Mutating a nanobody against a bacterial DUF4783 domain-containing protein

The target was a bacterial DUF4783 domain-containing protein: MNMFYGFLTTLLISFGLSGDIPYATIQRGMETNDAHALVQLGKDKILLQVPGSDGAYPLAQAEMILQSFFQKNPRGTFVFRYKNTKSADGAGTVIGSYVCKGSSYRSTFQFRSGKYETKLESIGIVKE

The starting nanobody, numbered sequentially like the target and not by an antibody scheme, was: EVQLVESGGGLVQAGGSLRLSCVASGIIEDNDLMAWYRQPPGNERDWVATIWLDQTAYADSVKGRFTVSRDNAKNTLYLQMNSLEPEDTATYYCWDLDGNIWGQGTLVTVSS

This is the structural model for those sequences.
């Protein structure tokens, strides 16, 4: 049985309206190696750590660095290990494992909530 | 140990051009992500341009004026700087991601 609500529904594209950490975007971005989707969760710069390097990078550079990591470590499985969204200062932490070709990488995402949106502040990827 | 050595800096008038070189002591491959940074006097080091495979990205302040390229046969990264402005005055550094290696820098001074 199919029901259609087409003609009265104006599609609202909700950018920046969610205060929640986008867990589905994180998992899909990691597993499909979508560096663009991951870095676009941030604003201006992201603190990015990959094996051998860390620093604060503008989104365009962070994307290329993360793409380089995925090109060397493709098609991993991502498993959430820790989710904390109850910090009093609006901070949120997500930790998971990215497993690729028998290598495991601890992947840490740190978010900060503002008035209108939650933004990714850092990505850390460290080999176990 | 791989080392990076920048050269080609100097004094140039506004509107002029310079080409910087960064020679690596080891083999450079297309899959090596490399970048140029610059540090204006009294300021923090700023990203300029990145190259990886056949892809490049630039800071907004240099788009259309600067071009990053490399010649793997010569183990050399280049930065072609055109339409130079006094605000481009800085020490320019070459950087390699995988080794987290920085060069010593080459000074560019753009006079008005």
């Amino acid at each position: 049985m199919n029901m259609f609500y087409g003609f009265l529904t104006t599609l609202l594209i909700s950018f920046g309206l969610s205060g929640d950490i986008p867990y589905a975007t994180i998992q899909r971005g990691m597993e499909t190696n979508d560096a663009h989707a991951l870095v676009q969760l941030g604003k201006d710069k992201i603190l990015l750590q990959v094996p051998g390097s860390d620093g604060a990078y503008p989104l365009a550079q962070a994307e290329m660095i993360l793409q380089s990591f995925f090109q060397k470590n493709p098609r991993g499985t991502f498993v959430f290990r820790y989710k904390n969204t109850k910090s009093a200062d609006g901070a949120g932490t997500v930790i998971g494992s990215y497993v690729c070709k028998g290598s495991s990488y601890r992947s840490t995402f740190q978010f900060r909530s503002g008035k209108y949106e939650t933004k990714l502040e850092s990505i850390g990827i460290v080999k176990e | 140990e791989v080392q990076l050595v920048e050269s080609g800096g100097g004094l140039v008038q506004a509107g002029g051009s310079l080409r910087l070189s960064c020679v690596a002591s080891g083999i450079i491959e297309d899959n090596d992500l490399m970048a140029w940074y610059r540090q204006p006097p009294g300021n923090e080091r700023d990203w300029v341009a990145t190259i990886w495979l056949d892809q490049t990205a630039y800071a907004d302040s240099v788009k259309g004026r600067f071009t990053v390229s490399r010649d793997n046969a010569k183990n050399t990264l280049y930065l072609q700087m055109n339409s130079l402005e006094p605000e481009d005055t800085a020490t320019y550094y070459c950087w390699d991601l995988d080794g987290n290696i920085w060069g010593q820098g080459t000074l560019v001074t753009v006079s008005s």

Every structure and effect described here was computed, and none was confirmed by experiment.

The first candidate, p.Leu53Gln in the binder's CDR2, was predicted to bind more weakly than the starting design, the initial incumbent. Leu53 had made no consistent contact with the target, and the glutamine variant could not be docked with confidence, so the contacts offered no explanation.

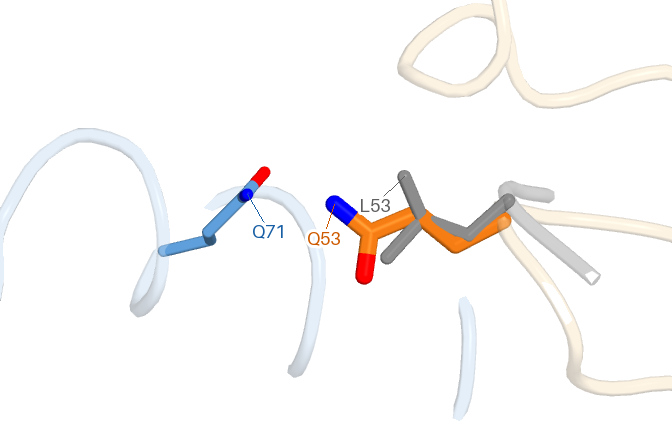
The p.Leu53Gln mutation near target Gln71, with the old side chain in gray, the new one in orange and target residues in blue. Dashes in these pictures mark polar contacts in a single prediction; the discussion ignores those that don't recur across predictions.

Engineered into the incumbent, p.Trp52Tyr loosened predicted binding. This CDR2 tryptophan had rested against Gln67, Ser68 and Gln71 on the target's helical face. Tyrosine kept an aromatic ring but added a hydroxyl, which may have suited the patch poorly, although the variant gave no reliable pose in which to check.

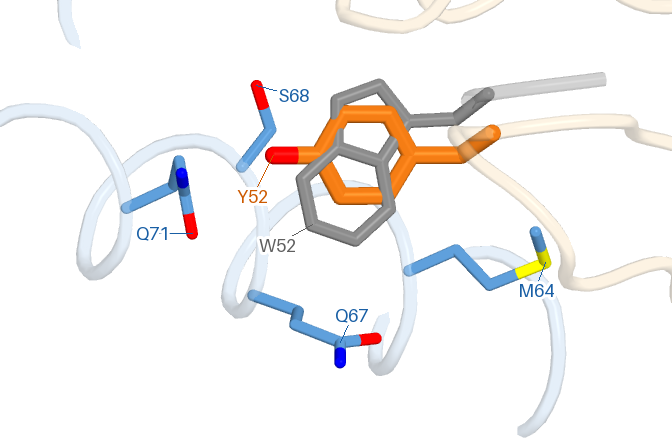
The p.Trp52Tyr mutation with target Met64, Gln67, Ser68 and Gln71.

As far as modelled binding went, p.Ala57Phe, also in CDR2, was highly detrimental. The alanine had just grazed target Met64, and with phenylalanine the complex became uncertain. A methionine is ordinarily a good neighbor for an aromatic ring, so the likelier trouble was a lack of room.

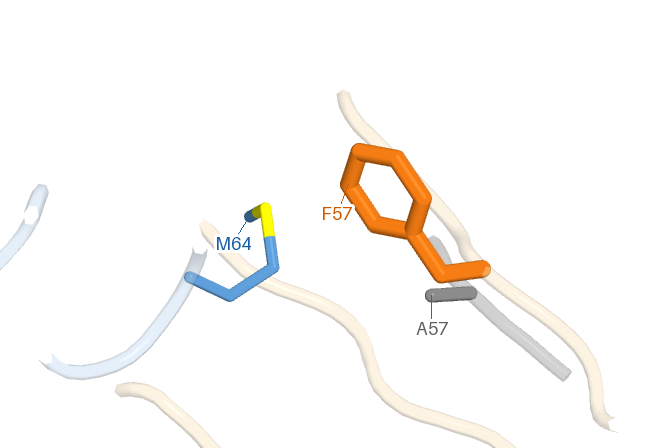
The p.Ala57Phe mutation beside target Met64.

Introducing p.Leu33Tyr into CDR1 brought a steep decline in predicted binding. Leu33 had lain against target Met64 and Ile65, a hydrophobic pair on the helix. No trustworthy pose emerged for tyrosine, whose long, flat side chain and polar tip presumably fitted that surface less well.

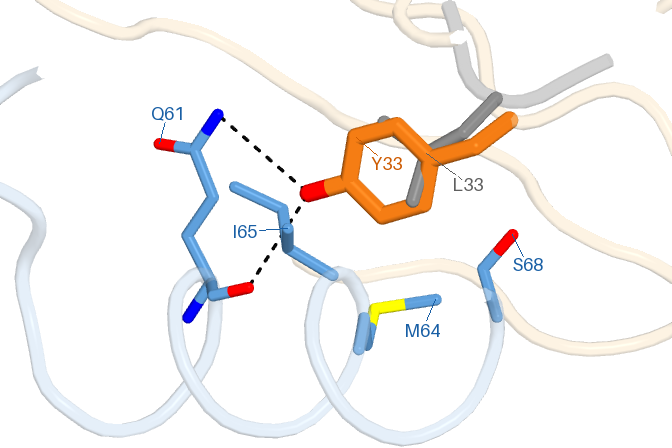
The p.Leu33Tyr mutation with target Gln61, Met64, Ile65 and Ser68.

The computed affinity conferred by p.Ala35Ser in CDR1 exceeded that of the incumbent. Alanine had only brushed target Gln61, whereas serine formed a hydrogen bond to it. Glutamine's amide can both donate and accept hydrogen bonds, and a hydroxyl apparently gave it another partner for very little added bulk. This candidate became the incumbent.

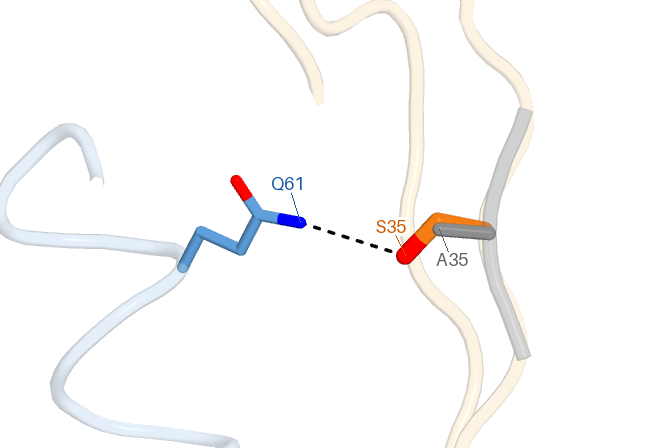
The p.Ala35Ser mutation beside target Gln61.

When p.Leu53Gln was tried on the Ser35 background, predicted binding suffered. Where leucine had no stable contact, glutamine made a hydrogen bond to target Gln71. However, binder Asn31 lost its own bond to that residue, and binder Trp95 came away from target Tyr57. The new bond seemed to replace an existing one without adding to the interface.

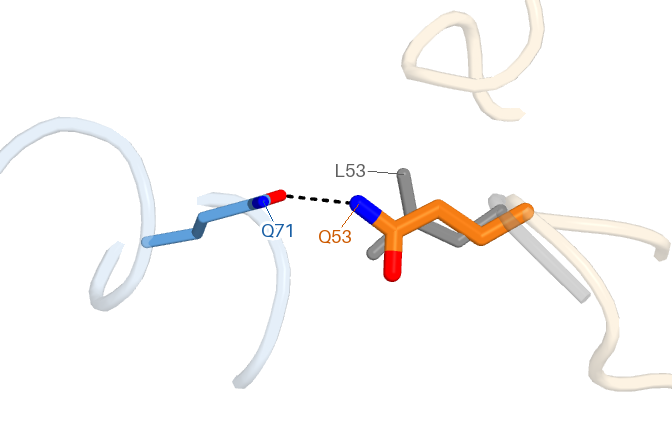
The p.Leu53Gln mutation on the Ser35 background, with target Gln71.

The p.Leu53Arg variant was expected to bind on par with the incumbent. Arginine reached far enough to skim target Gln71, which leucine had not reliably done, while binder Trp95 again left target Tyr57. A long, charged side chain was thus tolerated, probably because this position lay at the rim of the interface, but it was not carried forward.

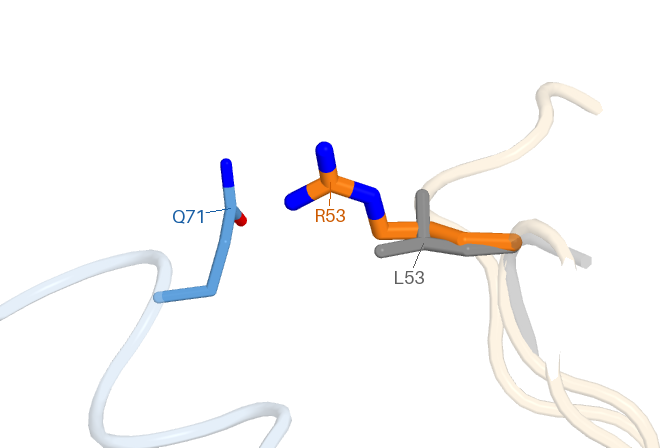
The p.Leu53Arg mutation near target Gln71.

Built into CDR2 of the incumbent, p.Thr50Leu greatly loosened modelled binding. Thr50 had sat against target Met64 and, in the starting design, had also hydrogen-bonded to target Gln61. The leucine variant had no dependable pose. Its extra bulk, its lack of a hydroxyl, or both could have been responsible.

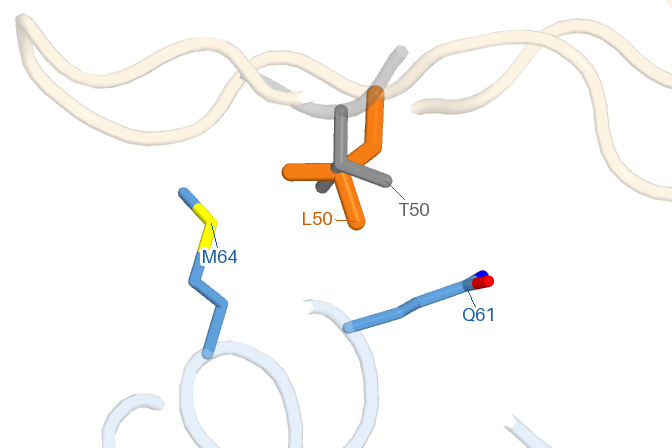
The p.Thr50Leu mutation with target Gln61 and Met64.

For predicted binding, p.Leu33Ser was severely detrimental. Leucine's contacts with target Met64 and Ile65 gave way to a complex that could not be placed reliably. Serine is probably too short and polar to cover those side chains. With both a larger and a smaller replacement faring badly, the position appeared to need leucine's shape, its nonpolar character, or both.

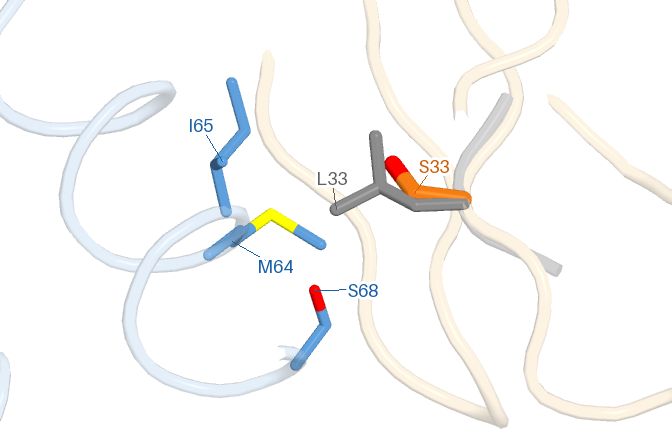
The p.Leu33Ser variant laid onto the earlier design's pose, with target Met64, Ile65 and Ser68.

Introducing p.Ala57Trp produced a large drop in computed binding. In this incumbent the alanine lightly touched target Ala60 and Met64, and the tryptophan variant yielded no credible pose. Together with the phenylalanine result, this suggested that the binder approached the helix too closely here to admit a ring.

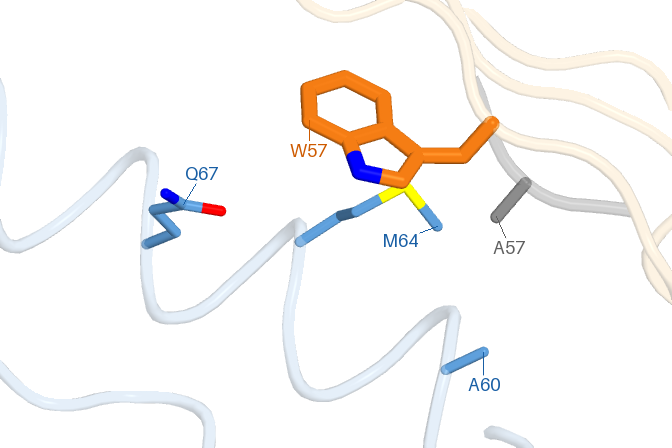
The p.Ala57Trp mutation with target Ala60, Met64 and Gln67.

The predicted affinity conferred by p.Ala57Ser far exceeded the incumbent's. Alanine's glancing contacts with target Ala60 and Met64 became firmer contact between serine and Met64, and binder Trp47, in the framework, gained a hydrogen bond to target Gln61. The serine showed no hydrogen bond of its own to the target, so it may have helped by filling a small space and settling its neighbors. The new incumbent carried both Ser35 and Ser57.

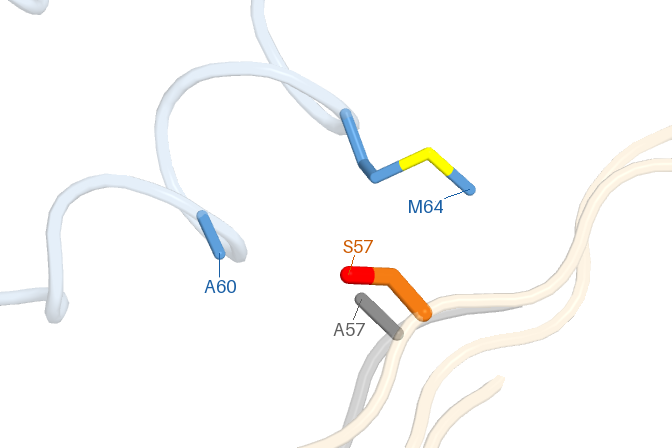
The p.Ala57Ser mutation with target Ala60 and Met64.

With p.Trp52Leu, modelled binding improved. Leucine kept tryptophan's contacts with target Gln67 and Ser68 and gave up the one with Gln71. Elsewhere in the binder, Leu33 extended its contact to target Ser68, and Gln55 formed a hydrogen bond to target Gln67. A compact aliphatic side chain may have let the surrounding loops sit closer to the helix than either aromatic residue had allowed. Leu52 joined the two serines in the incumbent.

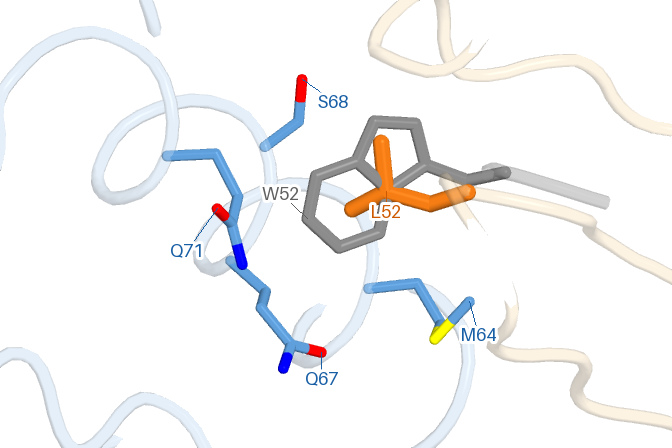
The p.Trp52Leu mutation with target Met64, Gln67, Ser68 and Gln71.

Placed on this background, p.Leu53Gln was expected to give much the same binding as the incumbent. Binder Leu53 now rested against target Gln71, and glutamine made only a faint contact there. A mutation that had twice been unfavorable was therefore neutral in new surroundings, which showed how much its effect depended on the rest of the binder. Leucine stayed.

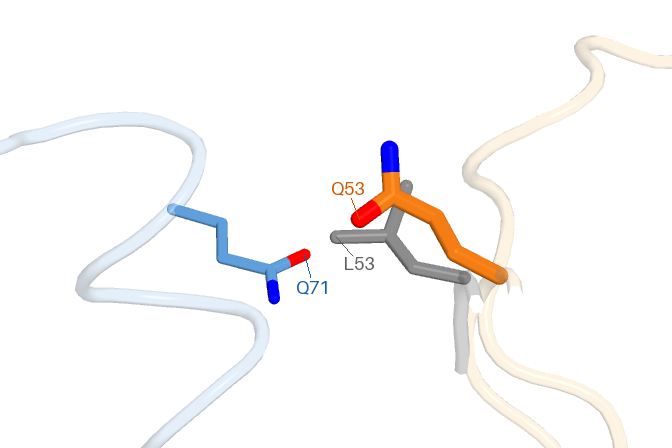
The p.Leu53Gln mutation on the Leu52 background, with target Gln71.

Engineered into CDR2, p.Thr56Leu preserved predicted binding. Threonine and leucine alike only grazed target Met64, although the neighboring binder Gln55 gained contact with that methionine. The larger hydrophobic side chain apparently found little more surface to bury, and the incumbent was retained.

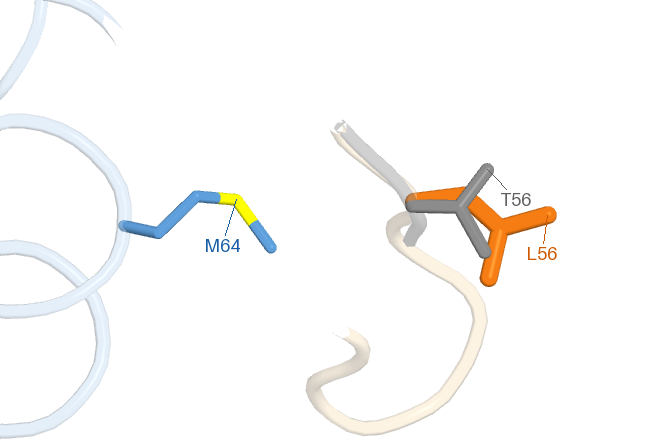
The p.Thr56Leu mutation near target Met64.

In terms of computed binding, p.Leu33Asn was very damaging. Leu33 by then spanned target Met64, Ile65 and Ser68, and the asparagine variant had no well-defined pose. Asparagine is close to leucine in size and branching, so this result pointed to polarity as a problem. Like tyrosine and serine, it brought a polar group to a largely hydrophobic patch.

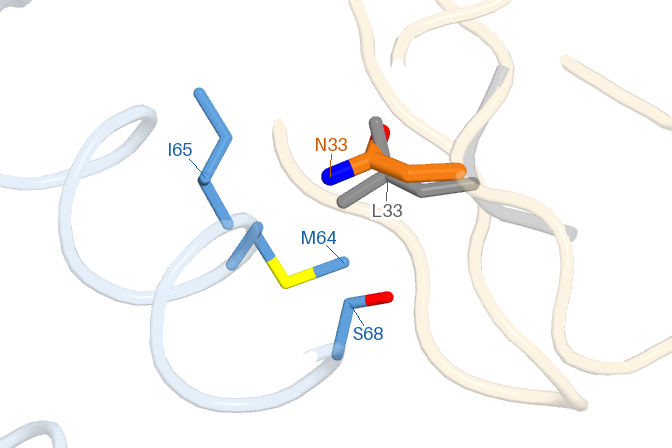
The p.Leu33Asn variant laid onto the earlier design's pose, with target Met64, Ile65 and Ser68.

Introducing p.Ser35Asp led to a sharp fall in predicted binding. Aspartate kept serine's hydrogen bond to target Gln61, but binder Trp47 and Thr50 both lost theirs, and binder Trp95 lost contact with target Ile65. New contacts from binder Gln55 to target Met64 and from binder Leu97 to target Ser53 did not compensate. A charged carboxylate is costly to bury and cannot donate a hydrogen bond, and it probably disturbed the network around Gln61.

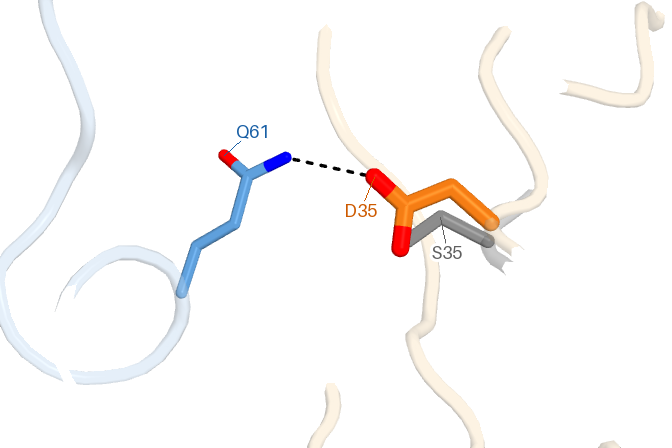
The p.Ser35Asp mutation beside target Gln61.

The modelled affinity conferred by p.Asn31Gln in CDR1 roughly equalled the incumbent's. Asn31 at this stage only brushed target Ser68 and Lys72, and the longer glutamine made no persistent contact at all. The position seemed to contribute little in this design, and the mutation was not kept.

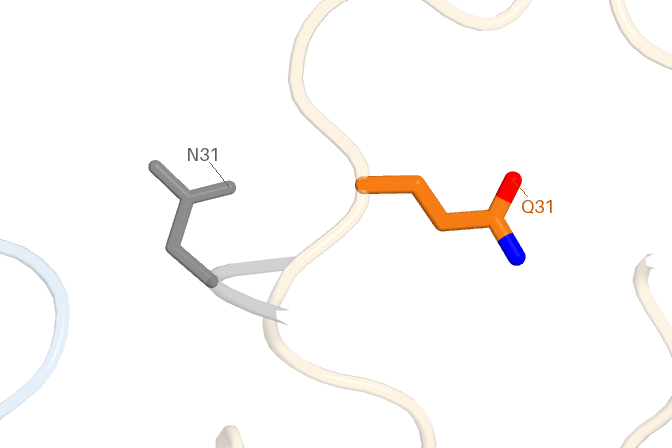
The p.Asn31Gln mutation, with the old binder laid onto the new pose and no target residue close enough to be drawn.

On reverting position 35 with p.Ser35Ala, predicted binding suffered greatly. The hydrogen bond to target Gln61 dwindled to a slight touch, and added contact between binder Thr50 and Gln61 did not make up for it. Because the mutation removed only a hydroxyl, it was good evidence that this group still mattered after the changes in CDR2. Ser35 stayed.

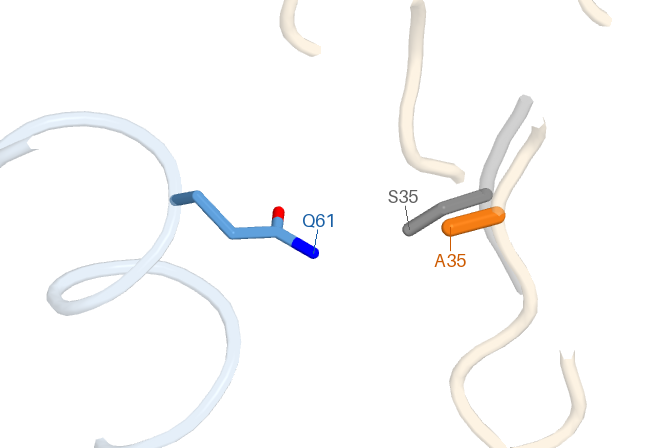
The p.Ser35Ala mutation beside target Gln61.

The best design overall carried p.Ala35Ser, p.Trp52Leu and p.Ala57Ser. It had a confidently modelled interface and was predicted to bind far better than the starting nanobody.

Its sequence was: EVQLVESGGGLVQAGGSLRLSCVASGIIEDNDLMSWYRQPPGNERDWVATILLDQTSYADSVKGRFTVSRDNAKNTLYLQMNSLEPEDTATYYCWDLDGNIWGQGTLVTVSS

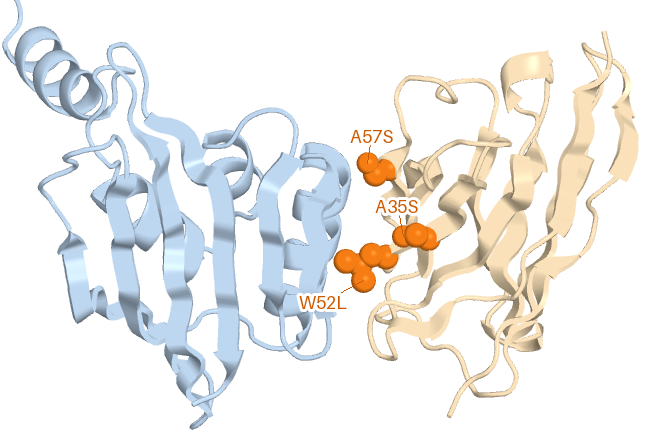
The whole final complex, with the target in pale blue, the binder in pale orange and the side chains that differ from the start as orange spheres.

The predictions favored a binder that fitted closely along the target's helical face from Ala60 to Lys72. Target Gln61 was the polar center, hydrogen-bonded by binder Ser35, Tyr37, Trp47 and Thr50, and position 35 did best with a small, neutral hydroxyl. Target Met64 and Ile65 formed the hydrophobic center, covered by binder Leu33, with Thr50 and Ser57 against the methionine and Trp95 and Leu97 of CDR3 against the isoleucine. Farther along, target Gln67 and Ser68 were best met by an aliphatic leucine at binder position 52, with binder Gln55 bonding to Gln67, while binder Asp98 formed a salt bridge to target Lys72. The framework and CDR3 residues and Gln55 were never mutated, so their roles rested on modelled contacts alone.

The predictions argued against polar-ended side chains at binder position 33, aromatic rings at 57, leucine at 50, tyrosine at 52, and either aspartate or alanine at 35. Positions 31, 53 and 56 offered no gain with the residues tried. The favorable changes were small or compact side chains that added contacts, directly or through their neighbors, while keeping the hydrogen bonding to target Gln61 and the nonpolar cover over target Met64 and Ile65.